The target is the type IV secretion system putative lipoprotein VirB7 from Flavobacteriales.

Target sequence: MKKILFLFVFILSLTSCSLEDDAPSFYYEILPIESVDMPEEFVLGETYTIYVSYYKPSGCYVFNDFYYDSELNQRTIAVINTVYPEQNCTQSATLEEVSFNFMVNSNGTYVFRFWQGEDENGNDLYYIVEIPVVE

Starting nanobody, numbered sequentially along the chain: QVKLQQSGGGLVQPGGSLRLSCAASESISTLSTLGWYRQAPGNQRELVATILDGRSINYADSVKGRFTISRDNAKNTVYLQMNNLEPGDTAVYYCNLHRMRISQGSVDYWGQGTQVTVSS

Modelled complex:
């Protein structure tokens, strides 16, 4: 009765070959910002929630994170989505609003650059918002 | 008009390594997505890896841990380091530049293709 153990091991090896296929393919894409909701001024030491609106081109797009670059008082912002191109997705564009928190820790004027795509020459386009700091 | 010039590739034994390069003919925004796709005979073109800046990197599950995508913004070049190559990696590899143009929406540019063959 020693042949039963050999068959059991063979069955286990067959089941491992089919379990790791078909993870959905995806890639990251930045999308142009449609509009932002910014205050007219910042108060030093306060934290603000900054709301950003953009269009998702289809149901294949899911918000991932912000691109966020900081240099002195300049902030460059873009919206990153995860794109699942192999799924059956709605083909209608939808407006989405997302936000990030911003703590005001400098008394100089802040310059926000919100990315809005590229021009015909491949140069980045920005919506520029300058926000003074009081107190 | 941007052009993507690929280099690298060739014939390699299983377990070997290759590095693919793709250079753009003009300066490329750090906010553009660069990528590598591949197509084996009889198959559809499939995503291998994409990179947006230095943080947003994605790999197909079949190449995770073996392939590394990177970009050199000063040279407008994207690389694919391929290690522990398997016969299933045999394909024509294409680099891709994905742009978001304000007047046209998404625009893709493709390199000419580079053959990679993994054969014992």
């Amino acid at each position: 009765m020693k042949k039963i153990l050999f068959l059991f091991v063979f069955i286990l090896s067959l089941t491992s070959c089919s379990l790791e296929d078909d993870a959905p393919s995806f890639y990251y894409e930045i999308l142009p910002i449609e509009s932002v909701d910014m205050p007219e001024e910042f108060v030093l030491g306060e934290t603000y929630t900054i709301y950003v609106s953009y269009y998702k081109p289809s149901g294949c797009y899911v918000f991932n994170d912000f691109y966020y670059d900081s240099e002195l008082n300049q902030r460059t912002i873009a919206v990153i989505n995860t794109v699942y191109p192999e799924q059956n997705c709605t083909q209608s564009a939808t407006l989405e609003e997302v936000s990030f928190n911003f703590m005001v820790n400098s008394n100089g004027t802040y310059v926000f650059r919100f990315w809005q795509g590229e021009d015909e020459n491949g140069n980045d386009l920005y919506y520029i918002v300058e926000i003074p700091v009081v107190e | 008009q941007v052009k993507l010039q690929q280099s690298g590739g060739g014939l390699v034994q299983p377990g070997g390594s290759l590095r693919l390069s793709c250079a753009a003919s003009e300066s490329i925004s750090t906010l553009s997505t660069l990528g590598w796709y591949r197509q084996a005979p009889g198959n559809q073109r499939e995503l291998v890896a994409t990179i947006l800046d230095g943080r947003s990197i994605n790999y197909a599950d079949s190449v995770k841990g073996r392939f590394t995508i990177s970009r050199d913004n000063a040279k407008n070049t994207v690389y694919l380091q391929m290690n522990n190559l398997e016969p299933g990696d045999t394909a024509v590899y294409y680099c891709n530049l994905h742009r978001m143009r304000i007047s046209q929406g998404s625009v893709d540019y493709w390199g000419q293709g580079t053959q990679v063959t993994v054969s014992s």

Every structure, gain, loss and tie described here is computed rather than measured.

What happens when the binder's aspartate 108 is mutated to histidine? This CDR3 residue has no steady contact with the target.

Result: Predicted binding is weaker, and the variant has no reliable pose, so contacts cannot explain why. The starting design remains the running best.

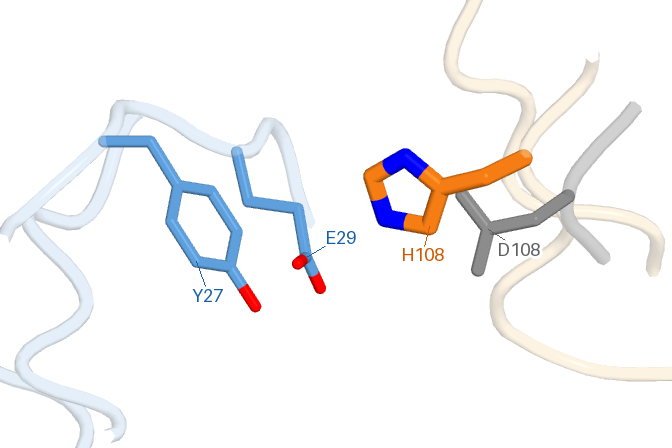
Aspartate 108 to histidine near target Tyr27 and Glu29, with the old side chain gray, the new one orange and target residues blue. These views use one predicted model apiece and draw its polar contacts as dashes; a bond that most other predictions lack is treated as absent in the text.

What about leucine 52 to isoleucine together with isoleucine 102 to tyrosine? In CDR2, Leu52 rests on target Ile30 and Ile80. In CDR3, Ile102 touches target Leu125 and shares a backbone hydrogen bond with Glu118.

Result: The modelled interface improves, giving a new running best. Both positions keep their partners, while Ile52 adds target Tyr28 and Glu29 and Tyr102 adds Gln116. Better packing may outweigh the contacts lost at binder Thr33, Thr50 and Ser56, but neither mutation can be credited alone.

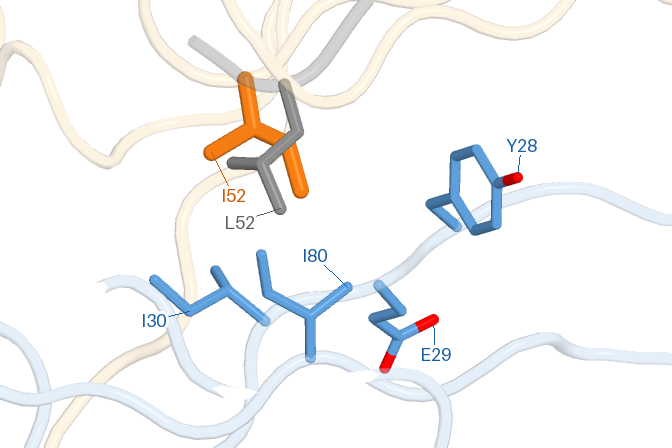
Leucine 52 to isoleucine, with target Tyr28, Glu29, Ile30 and Ile80.

How does methionine 100 to tyrosine fare? This CDR3 side chain lies against target Glu29, Pro32 and Trp115, and its backbone bonds to that of Glu118.

Result: Predicted affinity falls. Tyrosine keeps the backbone bond and Pro32 and picks up target Leu31, but leaves Glu29 and Trp115. A rigid ring probably follows this surface less well than flexible methionine.

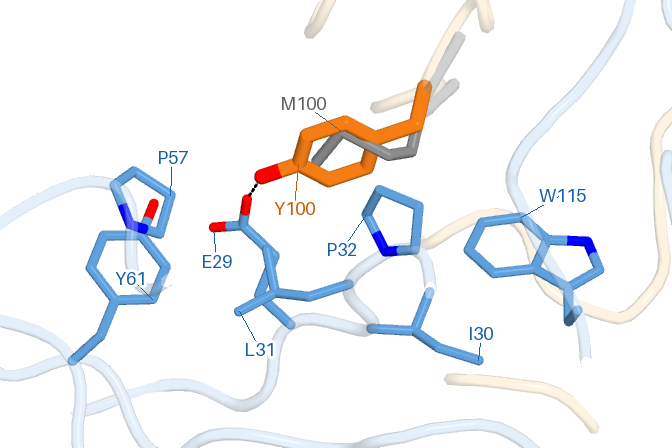
Methionine 100 to tyrosine, with target Glu29, Leu31, Pro32 and Trp115.

What does serine 56 to histidine do? In the running best, this CDR2 serine only grazes target Tyr28 and Ile80.

Result: Predicted binding is much stronger, and the variant becomes the running best. His56 settles against both residues and hydrogen-bonds to target Asn64. Its polar ring apparently fills space that serine cannot reach, more than offsetting the loss of binder Ser32's bond to Glu118 and Ile52's contact with Ile30.

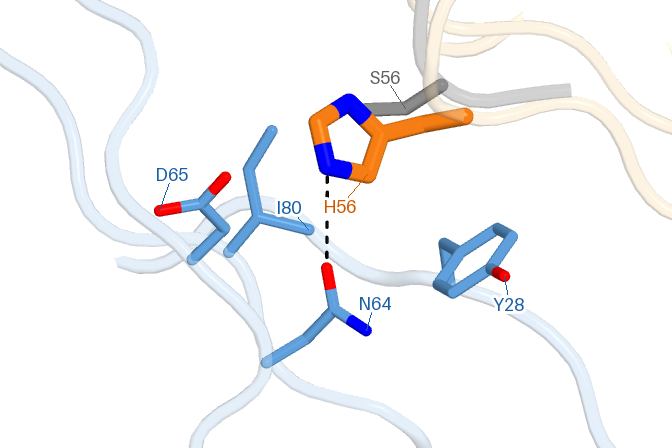
Serine 56 to histidine, with target Tyr28, Asn64 and Ile80.

Next door, what comes of arginine 55 to asparagine? The arginine forms a salt bridge with target Asp65.

Result: Predicted affinity is essentially unchanged, and Arg55 stays. Asparagine makes no lasting contact, so the bridge seems to contribute little, as is common for charge pairs exposed to water.

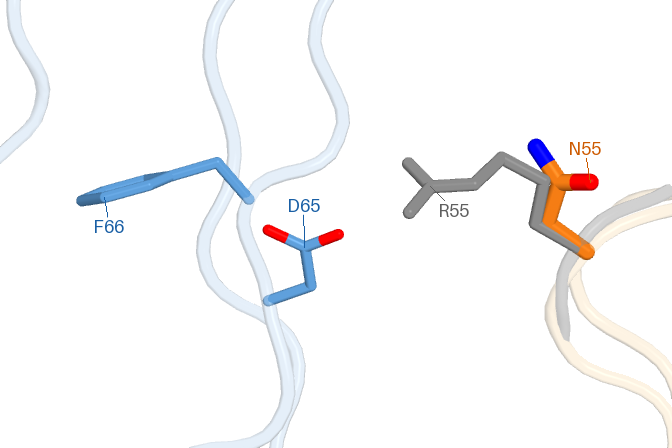
Arginine 55 to asparagine, with target Asp65 and Phe66.

What if serine 29 to isoleucine is paired with arginine 99 to isoleucine? Ser29 in CDR1 hydrogen-bonds to target Asp124, and Arg99 in CDR3 lies along Glu118, forming a salt bridge.

Result: The modelled interface deteriorates sharply. The nanobody adopts a different pose, in which neither isoleucine holds a steady contact. Stripping polar partners from these acidic residues is a plausible cause, though the mutations cannot be separated.

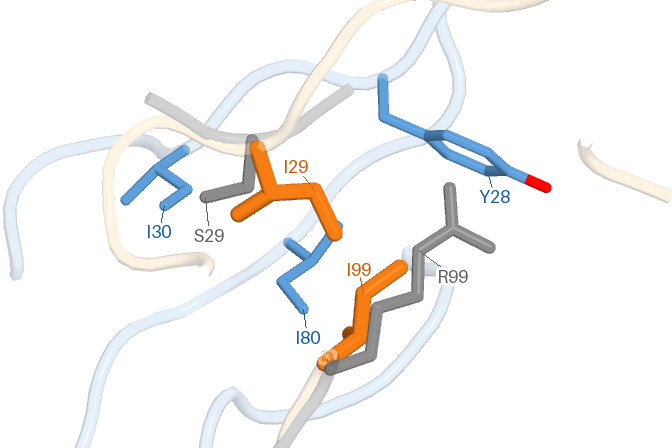
Serine 29 to isoleucine and arginine 99 to isoleucine, with the old binder laid onto the new pose near target Tyr28, Ile30 and Ile80.

How about threonine 33 to isoleucine? This CDR1 threonine just brushes target Ile30.

Result: The mutation is predicted to stabilize the complex and joins the running best. Ile33 packs against target Glu29 and Ile30, and binder His98 regains a hydrogen bond to Glu29, although Ile52 lets go of Tyr28 and Glu29. Isoleucine is branched like threonine but larger and nonpolar, which likely suits the greasy Ile30.

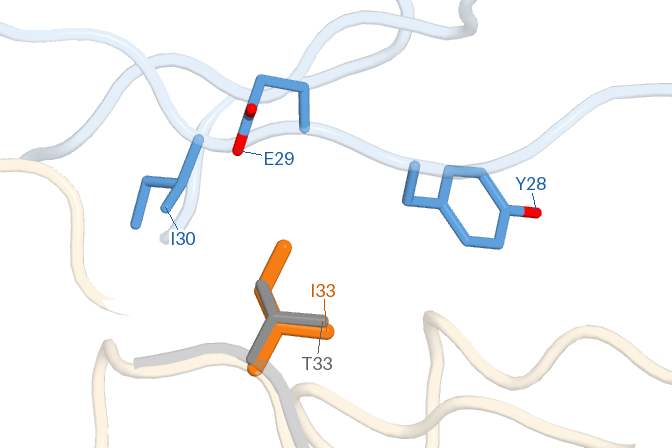
Threonine 33 to isoleucine, with target Tyr28, Glu29 and Ile30.

What follows from serine 29 to asparagine plus asparagine 58 to serine? Ser29 bonds to target Asp124. Asn58 in CDR2 touches target Phe26 and Tyr28 and hydrogen-bonds to the Phe26 backbone.

Result: Predicted binding holds level, and the running best stands. Asn29 preserves the Asp124 bond, while Ser58 sits against Phe26 and Tyr27 without the backbone bond. CDR1 gains contacts on balance and CDR3 loses some, including Met100's with Trp115, so the changes may cancel.

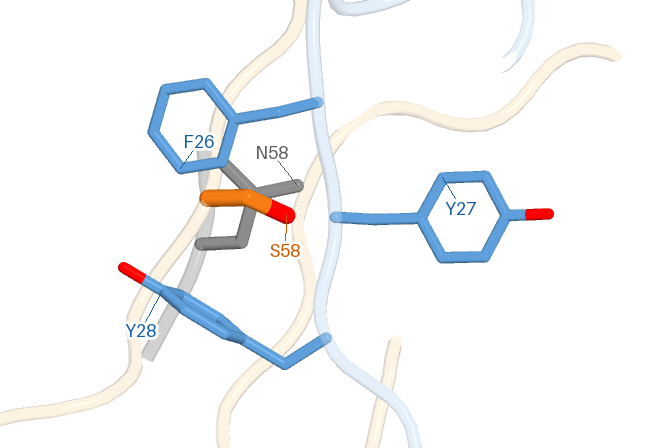
Asparagine 58 to serine, with target Phe26, Tyr27 and Tyr28.

What is the effect of isoleucine 33 to tryptophan with aspartate 53 to serine? Ile33 sits on target Glu29 and Ile30, while Asp53 in CDR2 skims Tyr67.

Result: Predicted affinity falls steeply. Trp33 contacts target Tyr28, Ile30 and Ile80, and Ser53 hydrogen-bonds to Tyr67. However, the pose shifts, separating binder His56 from Tyr28 and Asn64, and Arg55 from Asp65. The bulky tryptophan may crowd out His56, though the serine could share the blame.

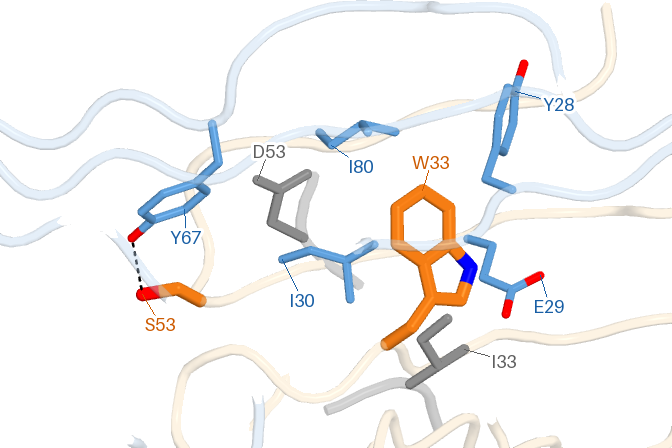
Isoleucine 33 to tryptophan and aspartate 53 to serine, with target Tyr28, Ile30, Tyr67 and Ile80.

How do isoleucine 57 to valine and methionine 100 to histidine fare together? Ile57 in CDR2 hardly meets target Tyr28, whereas Met100 spans Glu29, Pro32 and Trp115.

Result: Predicted binding is much weaker. Val57 remains marginal, and His100 retains only Pro32 and the Glu118 backbone bond. The pose moves, parting binder His56 from Asn64 and Tyr102 from Gln116. The earlier tyrosine result makes a ring at 100 the likelier culprit, but this pair does not isolate it.

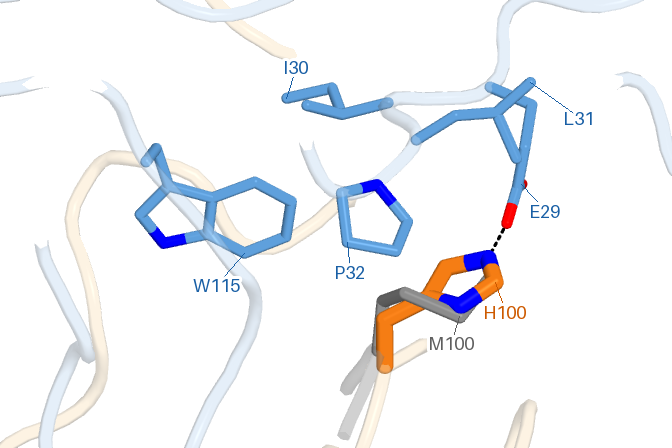
Methionine 100 to histidine, with target Glu29, Pro32 and Trp115.

What happens with serine 29 to arginine and leucine 31 to arginine? Ser29 bonds to target Asp124, and the binder's Leu31, also in CDR1, nestles among target Ile30, Tyr67 and Trp115.

Result: The pair is predicted to destabilize the complex severely, and no trustworthy pose emerges. Placing a charge in leucine's hydrophobic site could be costly, but without dependable contacts that remains a guess.

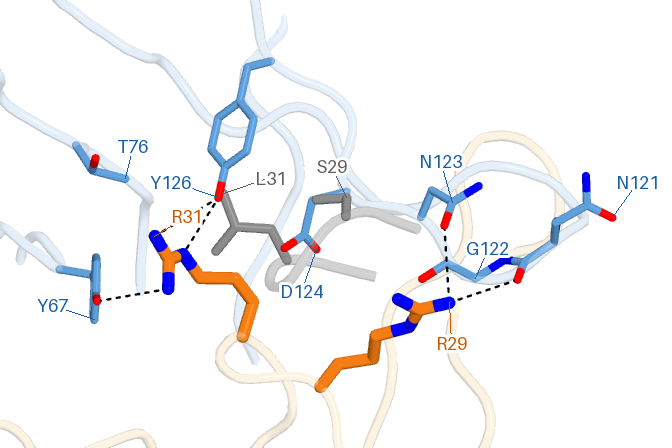
Serine 29 to arginine and leucine 31 to arginine, with target Tyr67, Asp124 and Tyr126.

What does arginine 101 to tyrosine change? This CDR3 arginine makes only glancing contact with target Pro32, Gly117 and Glu118.

Result: The modelled interface is no better or worse, so Arg101 stays. Tyrosine lies against target Glu118 and Asp119, but an aromatic ring probably gains little from such an acidic surface.

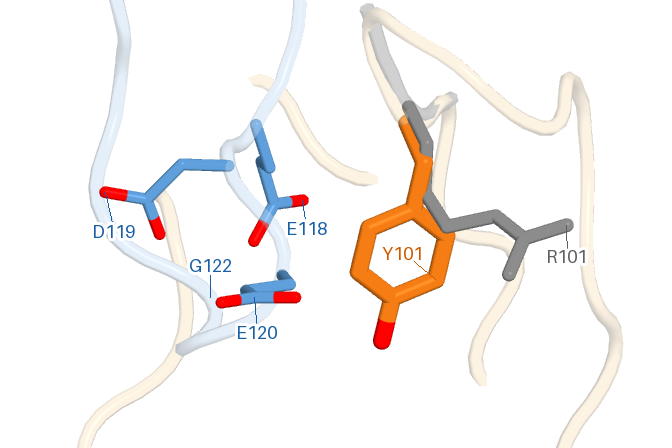
Arginine 101 to tyrosine, with target Glu118, Asp119 and Glu120.

What about threonine 30 to isoleucine alongside leucine 31 to valine? The binder's Thr30 lightly touches target Tyr67, and its Leu31 contacts target Ile30, Tyr67 and Trp115.

Result: Predicted affinity barely moves, and neither mutation is kept. Valine retains leucine's partners, and the new isoleucine reaches target Tyr67 and Asp69. Binder Met100 exchanges Trp115 for target Leu31. In this pairing, a smaller aliphatic side chain seems sufficient at 31.

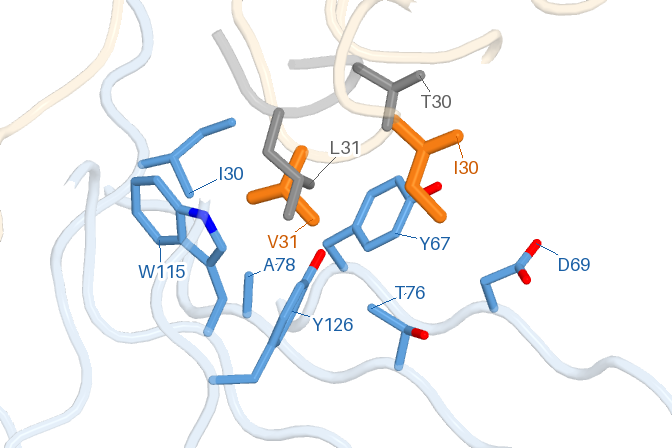
Threonine 30 to isoleucine and leucine 31 to valine, with target Ile30, Tyr67, Asp69 and Trp115.

And threonine 30 to serine on its own? The threonine's only contact is that light touch on target Tyr67.

Result: Predicted binding stays about the same, leaving the running best in place. Serine is just as loosely engaged, suggesting that threonine's methyl group matters little.

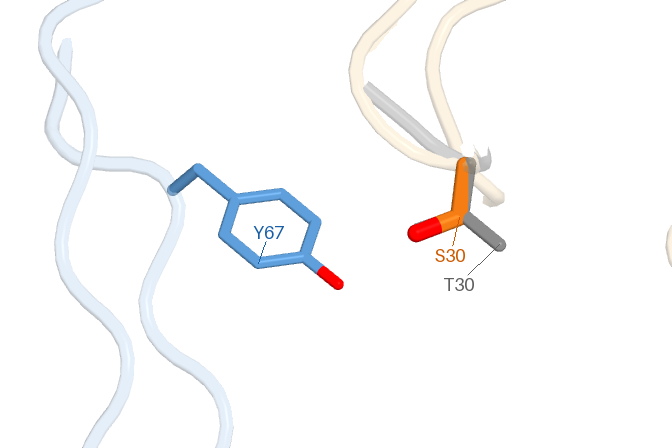
Threonine 30 to serine, with target Tyr67.

What comes of leucine 31 to tryptophan? The leucine occupies the site formed by target Ile30, Tyr67 and Trp115.

Result: The modelled interface deteriorates badly. Trp31 keeps those neighbours, adds target Thr76, Ala78 and Asp124, and hydrogen-bonds to Tyr126. Yet the pose shifts, and binder Ser29 loses Asp124, Arg55 loses Asp65 and His56 loses Tyr28. The large ring apparently fits only by displacing the rest of the nanobody.

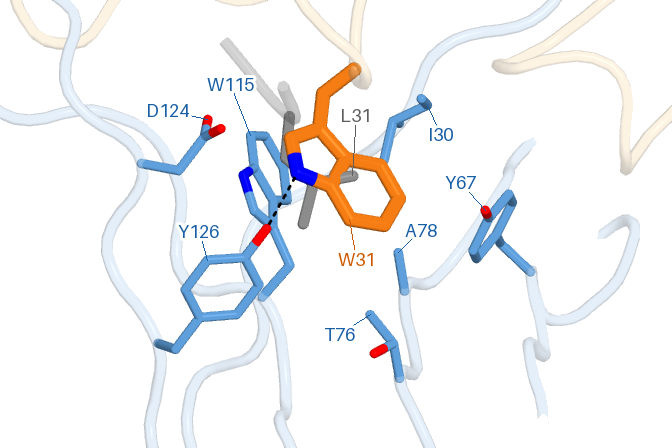
Leucine 31 to tryptophan, with target Ile30, Tyr67, Trp115 and Tyr126.

The best design overall carries threonine 33 to isoleucine, leucine 52 to isoleucine, serine 56 to histidine and isoleucine 102 to tyrosine. Its interface is confidently modelled, and its predicted binding is much stronger than that of the start.

Final sequence: QVKLQQSGGGLVQPGGSLRLSCAASESISTLSILGWYRQAPGNQRELVATIIDGRHINYADSVKGRFTISRDNAKNTVYLQMNNLEPGDTAVYYCNLHRMRYSQGSVDYWGQGTQVTVSS

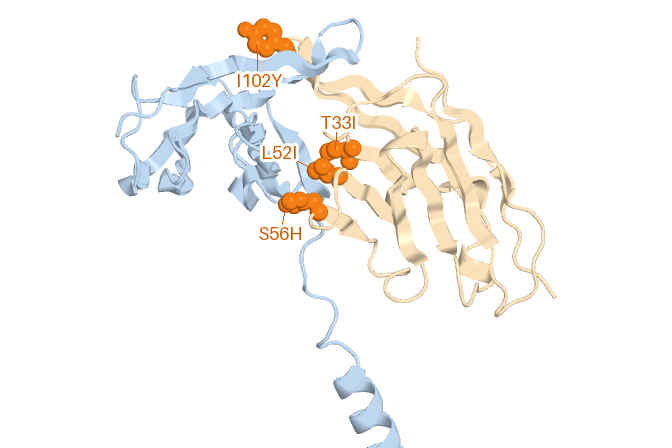
The final complex, with the target pale blue, the binder pale orange and the mutated side chains as orange spheres.

Against this target, the predictions favor moderately sized side chains that fill gaps without moving the binder. The clearest case is histidine at 56, which packs against target Tyr28 and Ile80 and bonds to Asn64. Around target Ile30, they favor aliphatic residues: isoleucine at binder position 33, and leucine or perhaps valine at 31. Ile52 and Tyr102 are supported as a pair.

In CDR3, they favor flexible methionine at 100, with the backbones of 100 and 102 bonded to target Glu118. Polar partners for the target's acids also look worth keeping: serine or asparagine at 29 for Asp124, His98 for Glu29 and Arg99 for Glu118. Binder positions 30, 55 and 101 tolerate the substitutions tried.

The predictions argue against tryptophan at 31, rings at 100 and histidine at 108. They also disfavor, as pairs, isoleucines at 29 and 99, arginines at 29 and 31, and Trp33 with Ser53. Added contacts are not expected to help when they pull the existing interface out of place.